Designing a minibinder against a methylmalonyl-CoA mutase domain-containing protein

The binder covers a helical stretch and a neighbouring loop on a methylmalonyl-CoA mutase domain-containing protein from Actinomycetes. This surface offers a leucine, a run of alanines and a proline, flanked by a lysine and an aspartate.

Target sequence: MSEFPDLAEKLPSRRAATRPSPRGKLPRVRPAAAFEALRDRSDAHAEHTGARPAVFLATLGSPAAYTARAGFATNLCQAGGLATPTGGGSTAEIAEAFRNADTTIACLCSSDKVYLNRAAAAVTALFEAGATRVLLAGPPEVIDVPGISWHVYAGCDAIEVLTSILDELDGTS

Starting binder, 66 residues: NSSGGYSEEQLDLLENMRGYNRLFLKALNEAISAGDRKEIERLIRSYPEQMKAFEALWKELEAENQ

Here is the predicted structure of the unmutated complex.
């Protein structure tokens, strides 16, 4: 057990005696600790199955349309220890790339205008290709496509989203 | 269309509208089967708003093809 608190967390950590926090100890609520737990969970999944848990990123339209949201989704997944195989192009090409991505979860990544033009077709094709959940990068008020499970964006509860992803990939749904 | 065919974006939108209708009907049937009255009302209210958004995009794409 470390005698020094993790400065990013500002909490001392003890394996057996620090749950709950006794009087005089720092609060245990820190986002970095929650991400460490998710990364440990992803590592355990990879050890058990031989493959890192993954979310397939379906990039729609041109790089100018999708790069910001695909980058955000990549960074969020990496913080939870998830891989992000990625595929774009036509709806048929996306579905084919998804079938080869060794995951059941996909996330759409593009601009609002491209979503208006293509998102529902992409969601339909991903479900037909075997997706059990389809996510969307962008706030929920931006587009209303039936069948989207969760949204990934700069105001979301990142811990809750990553937990839901791992629960799905671990087979709890 | 023969000589004036639709643009790639217009063809994408037509396929997108077909996909939307399939997803909408699936979600509506699931909400009806579950007795989820709030979801039924939300879906029914959202459909015409989504169709307006698709129609506005179609008109924009038509103007771009002229």
């Amino acid at each position: 057990m470390s005698e020094f608190p993790d400065l990013a967390e500002k909490l001392p950590s003890r394996r057996a005696a620090t749950r709950p926090s006794p009087r005089g100890k720092l609060p245990r609520v820190r986002p970095a600790a929650a991400f460490e737990a998710l990364r440990d969970r992803s590592d355990a999944h990879a050890e058990h199955t031989g493959a890192r848990p993954a979310v397939f990123l379906a990039t729609l339209g041109s790089p100018a349309a999708y790069t910001a949201r695909a980058g955000f989704a990549t960074n969020l997944c990496q913080a939870g220890g998830l891989a992000t195989p990625t595929g774009g192009g036509s709806t048929a090409e996306i579905a084919e790339a998804f079938r080869n991505a060794d995951t059941t979860i996909a996330c759409l990544c593009s601009s609002d205008k491209v979503y208006l033009n293509r998102a529902a077709a992409a969601v339909t094709a991903l479900f037909e290709a075997g997706a059990t959940r389809v996510l969307l990068a962008g706030p929920p008020e931006v587009i209303d496509v039936p069948g989207i499970s969760w949204h990934v964006y700069a105001g979301c509860d990142a811990i809750e989203v990553l937990t839901s992803i791992l629960d799905e990939l671990d087979g709890t749904s | 269309n023969s000589s004036g065919g639709y643009s790639e974006e217009q063809l994408d939108l037509l396929e997108n509208m077909r996909g939307y209708n399939r997803l909408f009907l699936k979600a509506l049937n699931e909400a009806i089967s579950a007795g989820d009255r709030k979801e039924i009302e939300r879906l029914i209210r959202s459909y015409p708003e989504q169709m307006k958004a698709f129609e506005a995009l179609w008109k924009e794409l038509e103007a771009e093809n002229q």

All structures and outcomes here are computed predictions, with nothing measured experimentally. Residues numbered above 100 are the target's, and the others named are the binder's.

Initially, the binder's first helix sets Asn16 against the target backbone, while Tyr20 and Leu23 lie over Ala120 and Pro146. Its second helix covers Leu116 with Phe54 and Leu57, pairs Arg42 with Asp144, and pairs Glu60 and Glu64 with Lys113. Each candidate is compared with its parent, the best design so far.

The first candidate puts methionine in place of Asn16, isoleucine in place of Tyr20 and lysine in place of Arg42, which is predicted to be strongly detrimental to binding. No reliable pose emerges. The parent's Asn16 hydrogen-bonds to the backbone of Leu116, Ala119, Ala120 and Ala121, a network methionine cannot reproduce, though the other swaps may contribute.

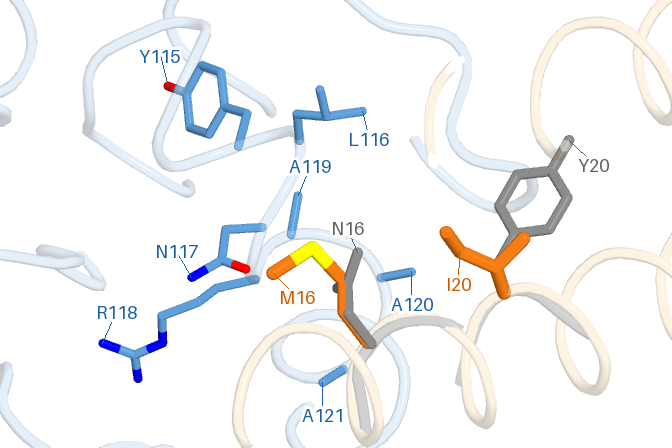
Methionine in place of Asn16 and isoleucine in place of Tyr20 are overlaid on the parent's pose, with old side chains gray, new ones orange and target residues Tyr115 to Ala121 blue. Each close-up shows one of several predicted models, with close polar atoms joined by dashes; the text goes by what most predictions agree on, which may be fewer bonds.

With valine in place of Asn16 and phenylalanine in place of Leu43, the candidate is predicted to perform far worse than the parent. Its placement becomes uncertain. Leu43 has no stable target contact to lose, so I suspect the missing Asn16 amide.

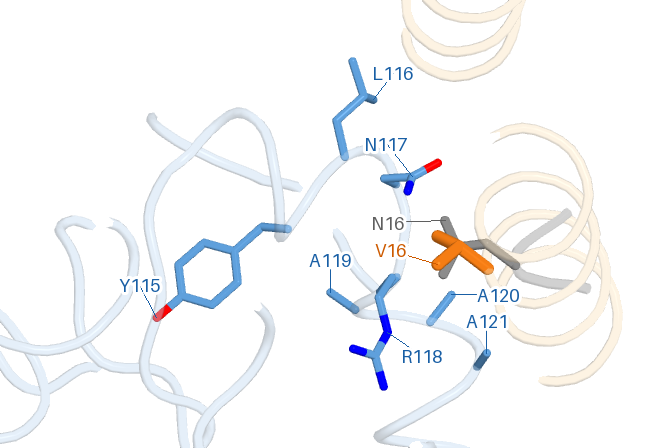
Valine in place of Asn16 is overlaid on the parent's pose beside target Tyr115 to Ala121.

Glutamate in place of Tyr20, methionine in place of Gln50 and leucine in place of Ala53 sharply reduce computed affinity. The binder finds no convincing position. Gln50 and Ala53 only graze the target in the parent, whereas Tyr20 covers nonpolar Ala120 and Pro146, where burying a carboxylate would probably be costly.

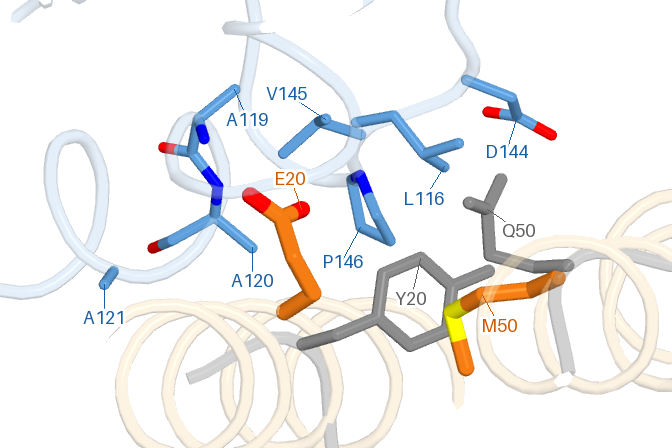
Glutamate in place of Tyr20 and methionine in place of Gln50 are overlaid near target Leu116, Ala120, Asp144 and Pro146.

Methionine in place of Asn16 with tyrosine in place of Ser46 seems to hurt predicted binding badly. The complex is again uncertain. Ser46 only brushes Asp144, so losing the Asn16 hydrogen bonds is the likelier cause.

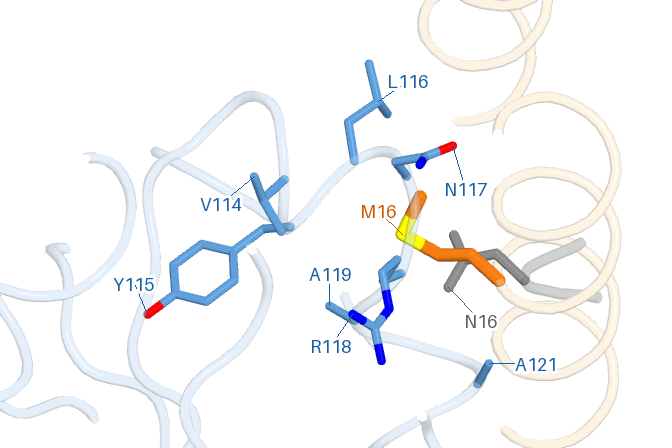
Methionine in place of Asn16 is overlaid near target Leu116, Asn117 and Ala119.

For asparagine in place of Asp12, serine in place of Asn16 and aspartate in place of Ser46, modelled affinity is much lower. There is no dependable pose. Serine is polar but may be too short to replace the amide, and the new aspartate could repel Asp144.

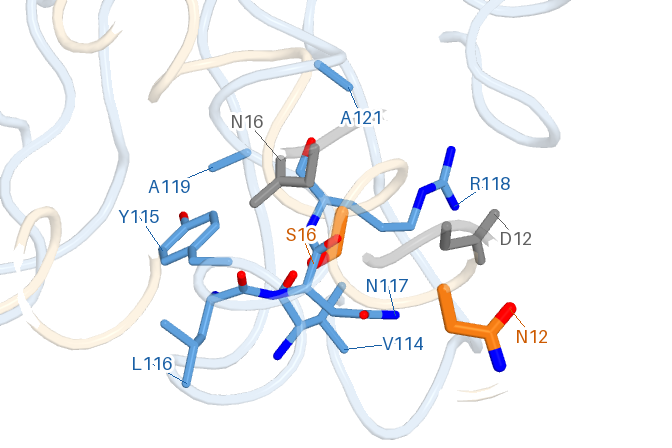
Serine in place of Asn16 and asparagine in place of Asp12 are overlaid near target Asn117 and Arg118.

Histidine in place of Glu9, phenylalanine in place of Ala53 and tyrosine in place of Phe54 are together highly detrimental to predicted binding. The binder cannot be placed with confidence. Ala53 and Phe54 both face Leu116 in the parent, so the added bulk may crowd that leucine.

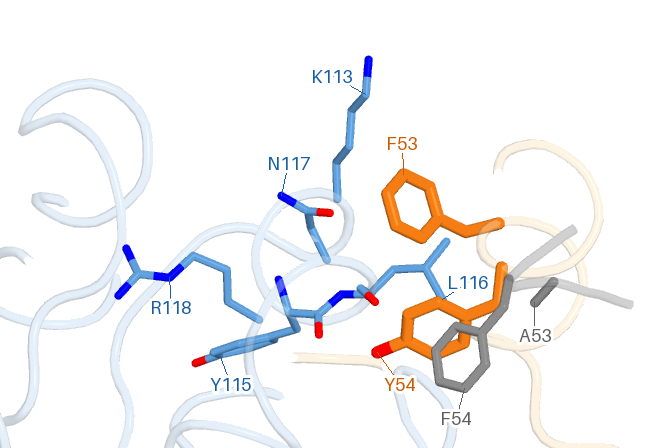
Tyrosine in place of Phe54 and phenylalanine in place of Ala53 are overlaid near target Lys113 and Leu116.

The candidate with glutamate in place of Asp12 and phenylalanine in place of Leu23 performs far worse in the prediction. Glu12 keeps Arg118 and adds a hydrogen bond to Asn117. Phe23 leaves Ala120 and reaches Thr124 and Gly147, while Gly19 loses its backbone hydrogen bond to Thr124. The larger ring may unseat the first helix.

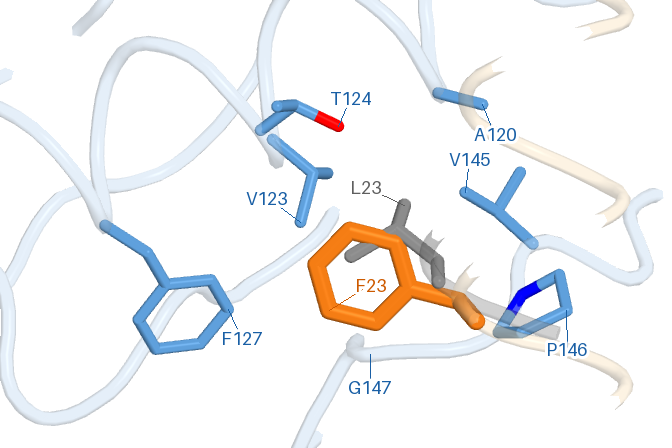
Phenylalanine in place of Leu23 is shown among target Ala120, Val123, Thr124, Phe127 and Pro146.

Tryptophan in place of Glu9 and leucine in place of Asp12 greatly reduce expected affinity. Trp9 gains packing and a backbone hydrogen bond with Asn117, but Leu12 only skims Arg118, against which Asp12 rests in the parent. Removing two acidic groups near an arginine may outweigh the gain.

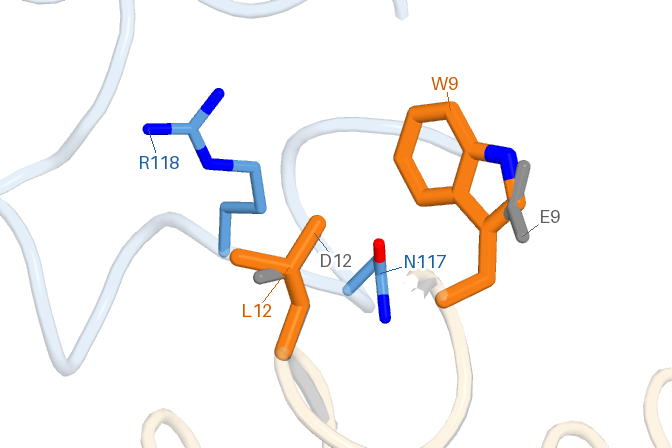
Leucine in place of Asp12 and tryptophan in place of Glu9 are shown with target Asn117 and Arg118.

Alanine in place of Tyr20 with histidine in place of Phe54 appears to damage modelled binding severely. No trustworthy pose remains. Both helices probably lose hydrophobic cover, the first over Ala120 and Pro146 and the second over Leu116.

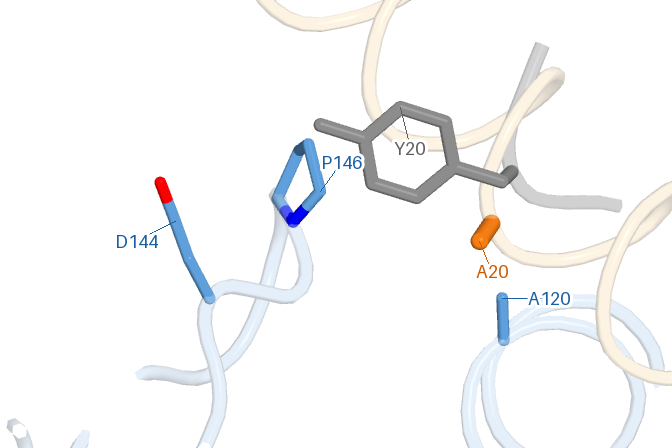
Alanine in place of Tyr20 is overlaid near target Ala120, Asp144 and Pro146.

With isoleucine in place of Leu13, phenylalanine in place of Leu43 and alanine in place of Glu60, predicted affinity is similar, and the parent stays. Losses include position 13's backbone hydrogen bond to Asn117, the Glu60 salt bridge and Phe54's contact with Leu116. Perhaps in compensation, Asn16 bonds to the Asn117 backbone and Phe24 settles against Pro146.

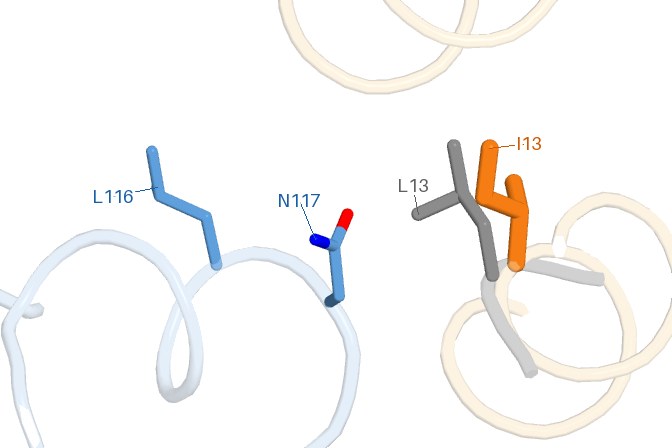
Isoleucine in place of Leu13 is shown beside target Leu116 and Asn117.

Aspartate in place of Glu9, alanine in place of Gly19 and phenylalanine in place of Tyr20 are beneficial for predicted binding, and all three carry forward. Position 9 still only grazes Asn117. Ala19 trades glycine's hydrogen bond to Thr124 for packing against Ala120 and Ala121, while Phe20 keeps Ala120 and Pro146. A helix-favoring methyl and a ring without its hydroxyl plausibly suit this nonpolar patch, though no swap is tested alone.

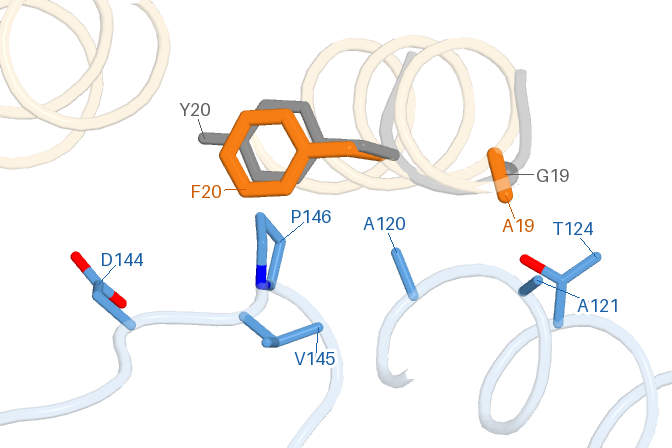
Phenylalanine in place of Tyr20 and alanine in place of Gly19 are shown with target Ala120, Ala121, Thr124 and Pro146.

With serine in place of Ala34 and asparagine in place of Ser46, the candidate is predicted to fare far worse than its new parent. Neither position engages the target closely, before or after. Elsewhere, Tyr47 gains Asp144 and Pro146 while Ala53, Phe54 and Leu57 all release Leu116, suggesting a shifted second helix. The local contacts do not explain why.

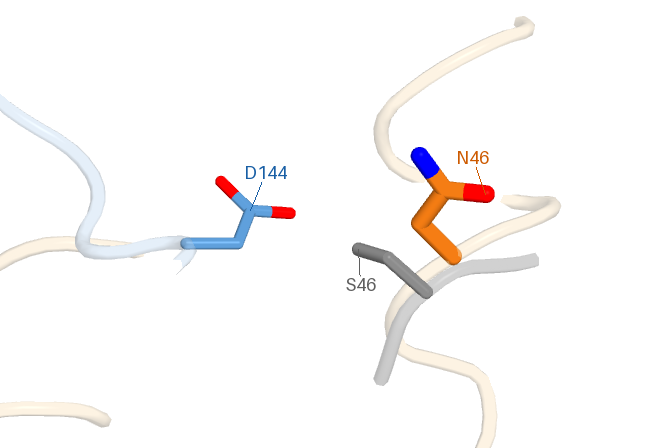
Asparagine in place of Ser46 is shown beside target Asp144.

Histidine in place of Phe24 and asparagine in place of Ser46 enhance computed affinity, making this the new parent. Their contacts with Pro146 and Asp144, respectively, remain glancing, but Leu43 now rests on Pro146, so the benefit may be indirect. Since the previous candidate also has Asn46, that swap alone cannot account for both outcomes.

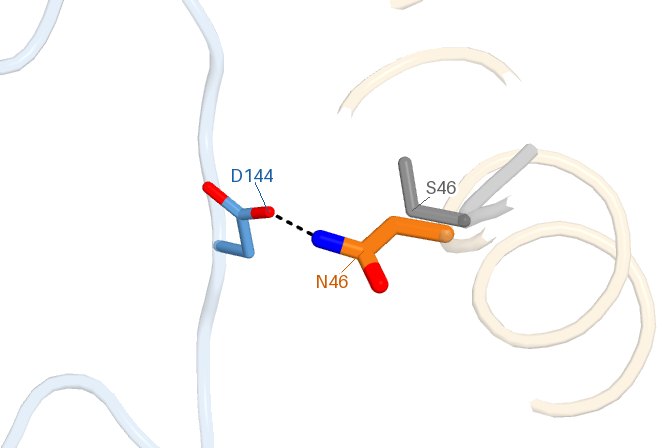
Asparagine in place of Ser46 is drawn with target Asp144.

Tyrosine in place of Asn46, methionine in place of Ala53 and tyrosine in place of Glu60 seem to make little difference to predicted binding and are not kept. Tyr46 hydrogen-bonds to the Asp144 backbone, Met53 retains Leu116, and Tyr60 replaces the Lys113 salt bridge with a hydrogen bond and packing. Leu43 leaves Pro146, perhaps cancelling any gain.

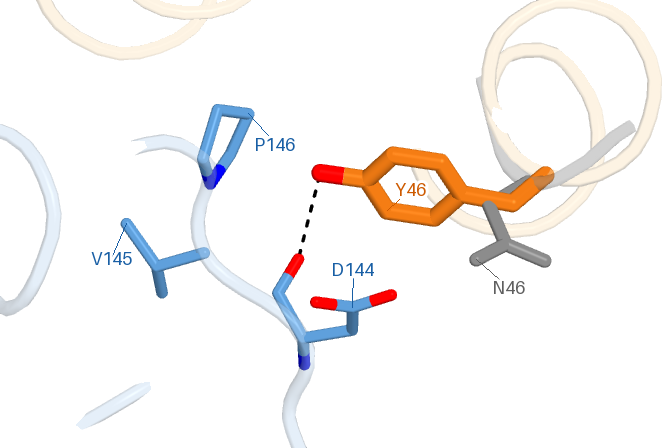
Tyrosine in place of Asn46 is shown with target Asp144, Val145 and Pro146.

For glutamate in place of Asp9, methionine in place of Leu13 and valine in place of Gln50, modelled affinity is about equal, so the parent stands. Glu9 and Asn16 gain backbone hydrogen bonds with Asn117, while Met13 sits more loosely against it than leucine. With position 50 still peripheral, this looks like an even trade.

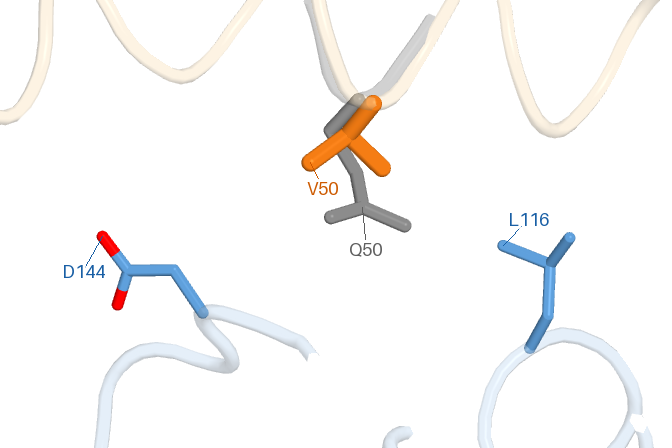
Valine in place of Gln50 is shown with target Leu116 and Asp144.

Glutamine in place of Met51 with glutamate in place of Ala63 is predicted to be very detrimental. The pose becomes unreliable, although neither original residue steadily contacts the target. The interface offers no explanation; the binder's own fold may be disturbed.

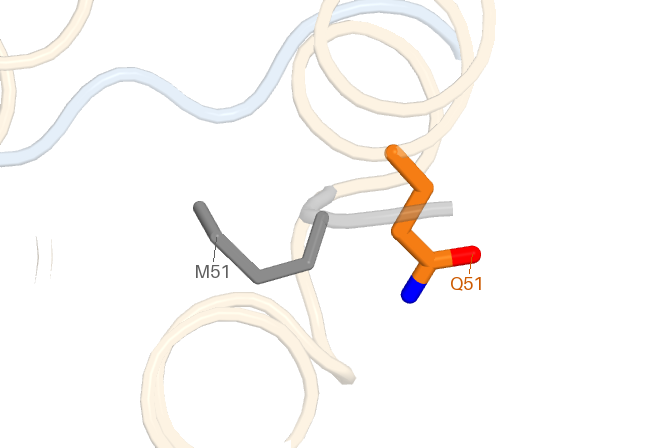
Glutamine in place of Met51 is overlaid on the parent's pose, with no target residue close enough to draw.

The candidate with isoleucine in place of Asp12, histidine in place of Asn16 and aspartate in place of Glu60 performs far below the parent in the prediction. It has no well-defined placement. Histidine can hydrogen-bond, but its ring probably fits the backbone site poorly, and the shorter aspartate may struggle to reach Lys113.

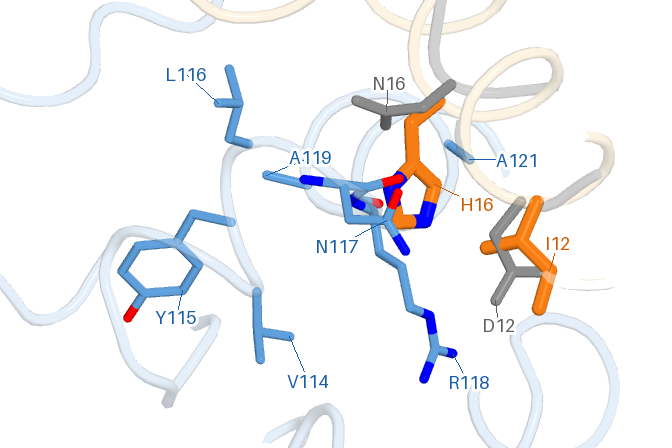
Histidine in place of Asn16 and isoleucine in place of Asp12 are overlaid near target Leu116, Asn117 and Arg118.

Phenylalanine in place of Leu13 and isoleucine in place of Ala53 strongly reduce expected affinity. Phe13 loses leucine's packing against Asn117. Ile53 keeps Leu116, but Phe54 leaves it, Leu57 leaves Asn117 and Glu15 leaves Ala121. The bulkier pair may prevent the helices from seating together.

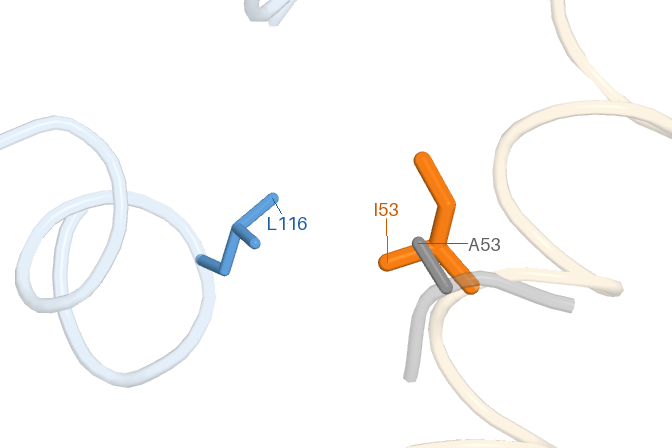
Isoleucine in place of Ala53 is shown beside target Leu116.

The best design overall has aspartate in place of Glu9, alanine in place of Gly19, phenylalanine in place of Tyr20, histidine in place of Phe24 and asparagine in place of Ser46. It is predicted to bind far better than the start, with a confidently modelled interface.

Final sequence: NSSGGYSEDQLDLLENMRAFNRLHLKALNEAISAGDRKEIERLIRNYPEQMKAFEALWKELEAENQ

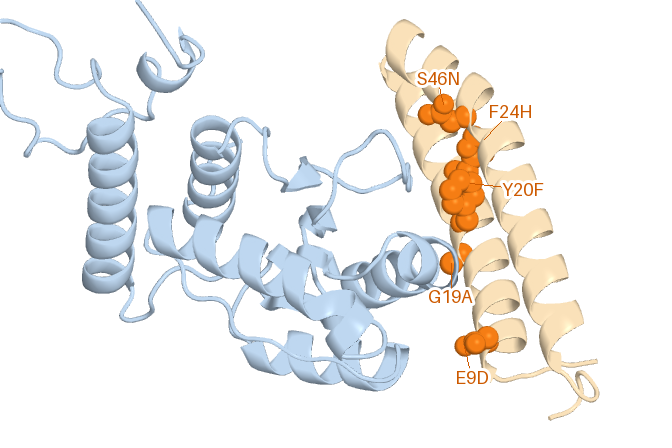
The whole final complex shows the target in pale blue, the binder in pale orange and side chains that differ from the start as orange spheres.

Against this target, the predictions favor an asparagine at binder position 16, hydrogen-bonded to the backbone of Leu116 and Ala119 to Ala121. Every candidate replacing it loses a reliable pose, although each carries other swaps too. Beside it they favor nonpolar cover for the target's alanines and Pro146: a small Ala19, an aromatic Phe20, and leucines at 23 and 43. On the second helix, a compact Ala53 with Phe54 and Leu57 surrounds Leu116, while Arg42 and Glu60 meet Asp144 and Lys113. The Glu60 salt bridge appears replaceable, and flexible methionine is tolerated at 53.

With the caution that the swaps come in groups, the predictions argue against an acidic or tiny residue at 20, an aromatic ring at 13 or 23, and rigid bulk at 53. Extra contacts at the rim do not appear to repay loosening the central packing, and even positions away from the target need care.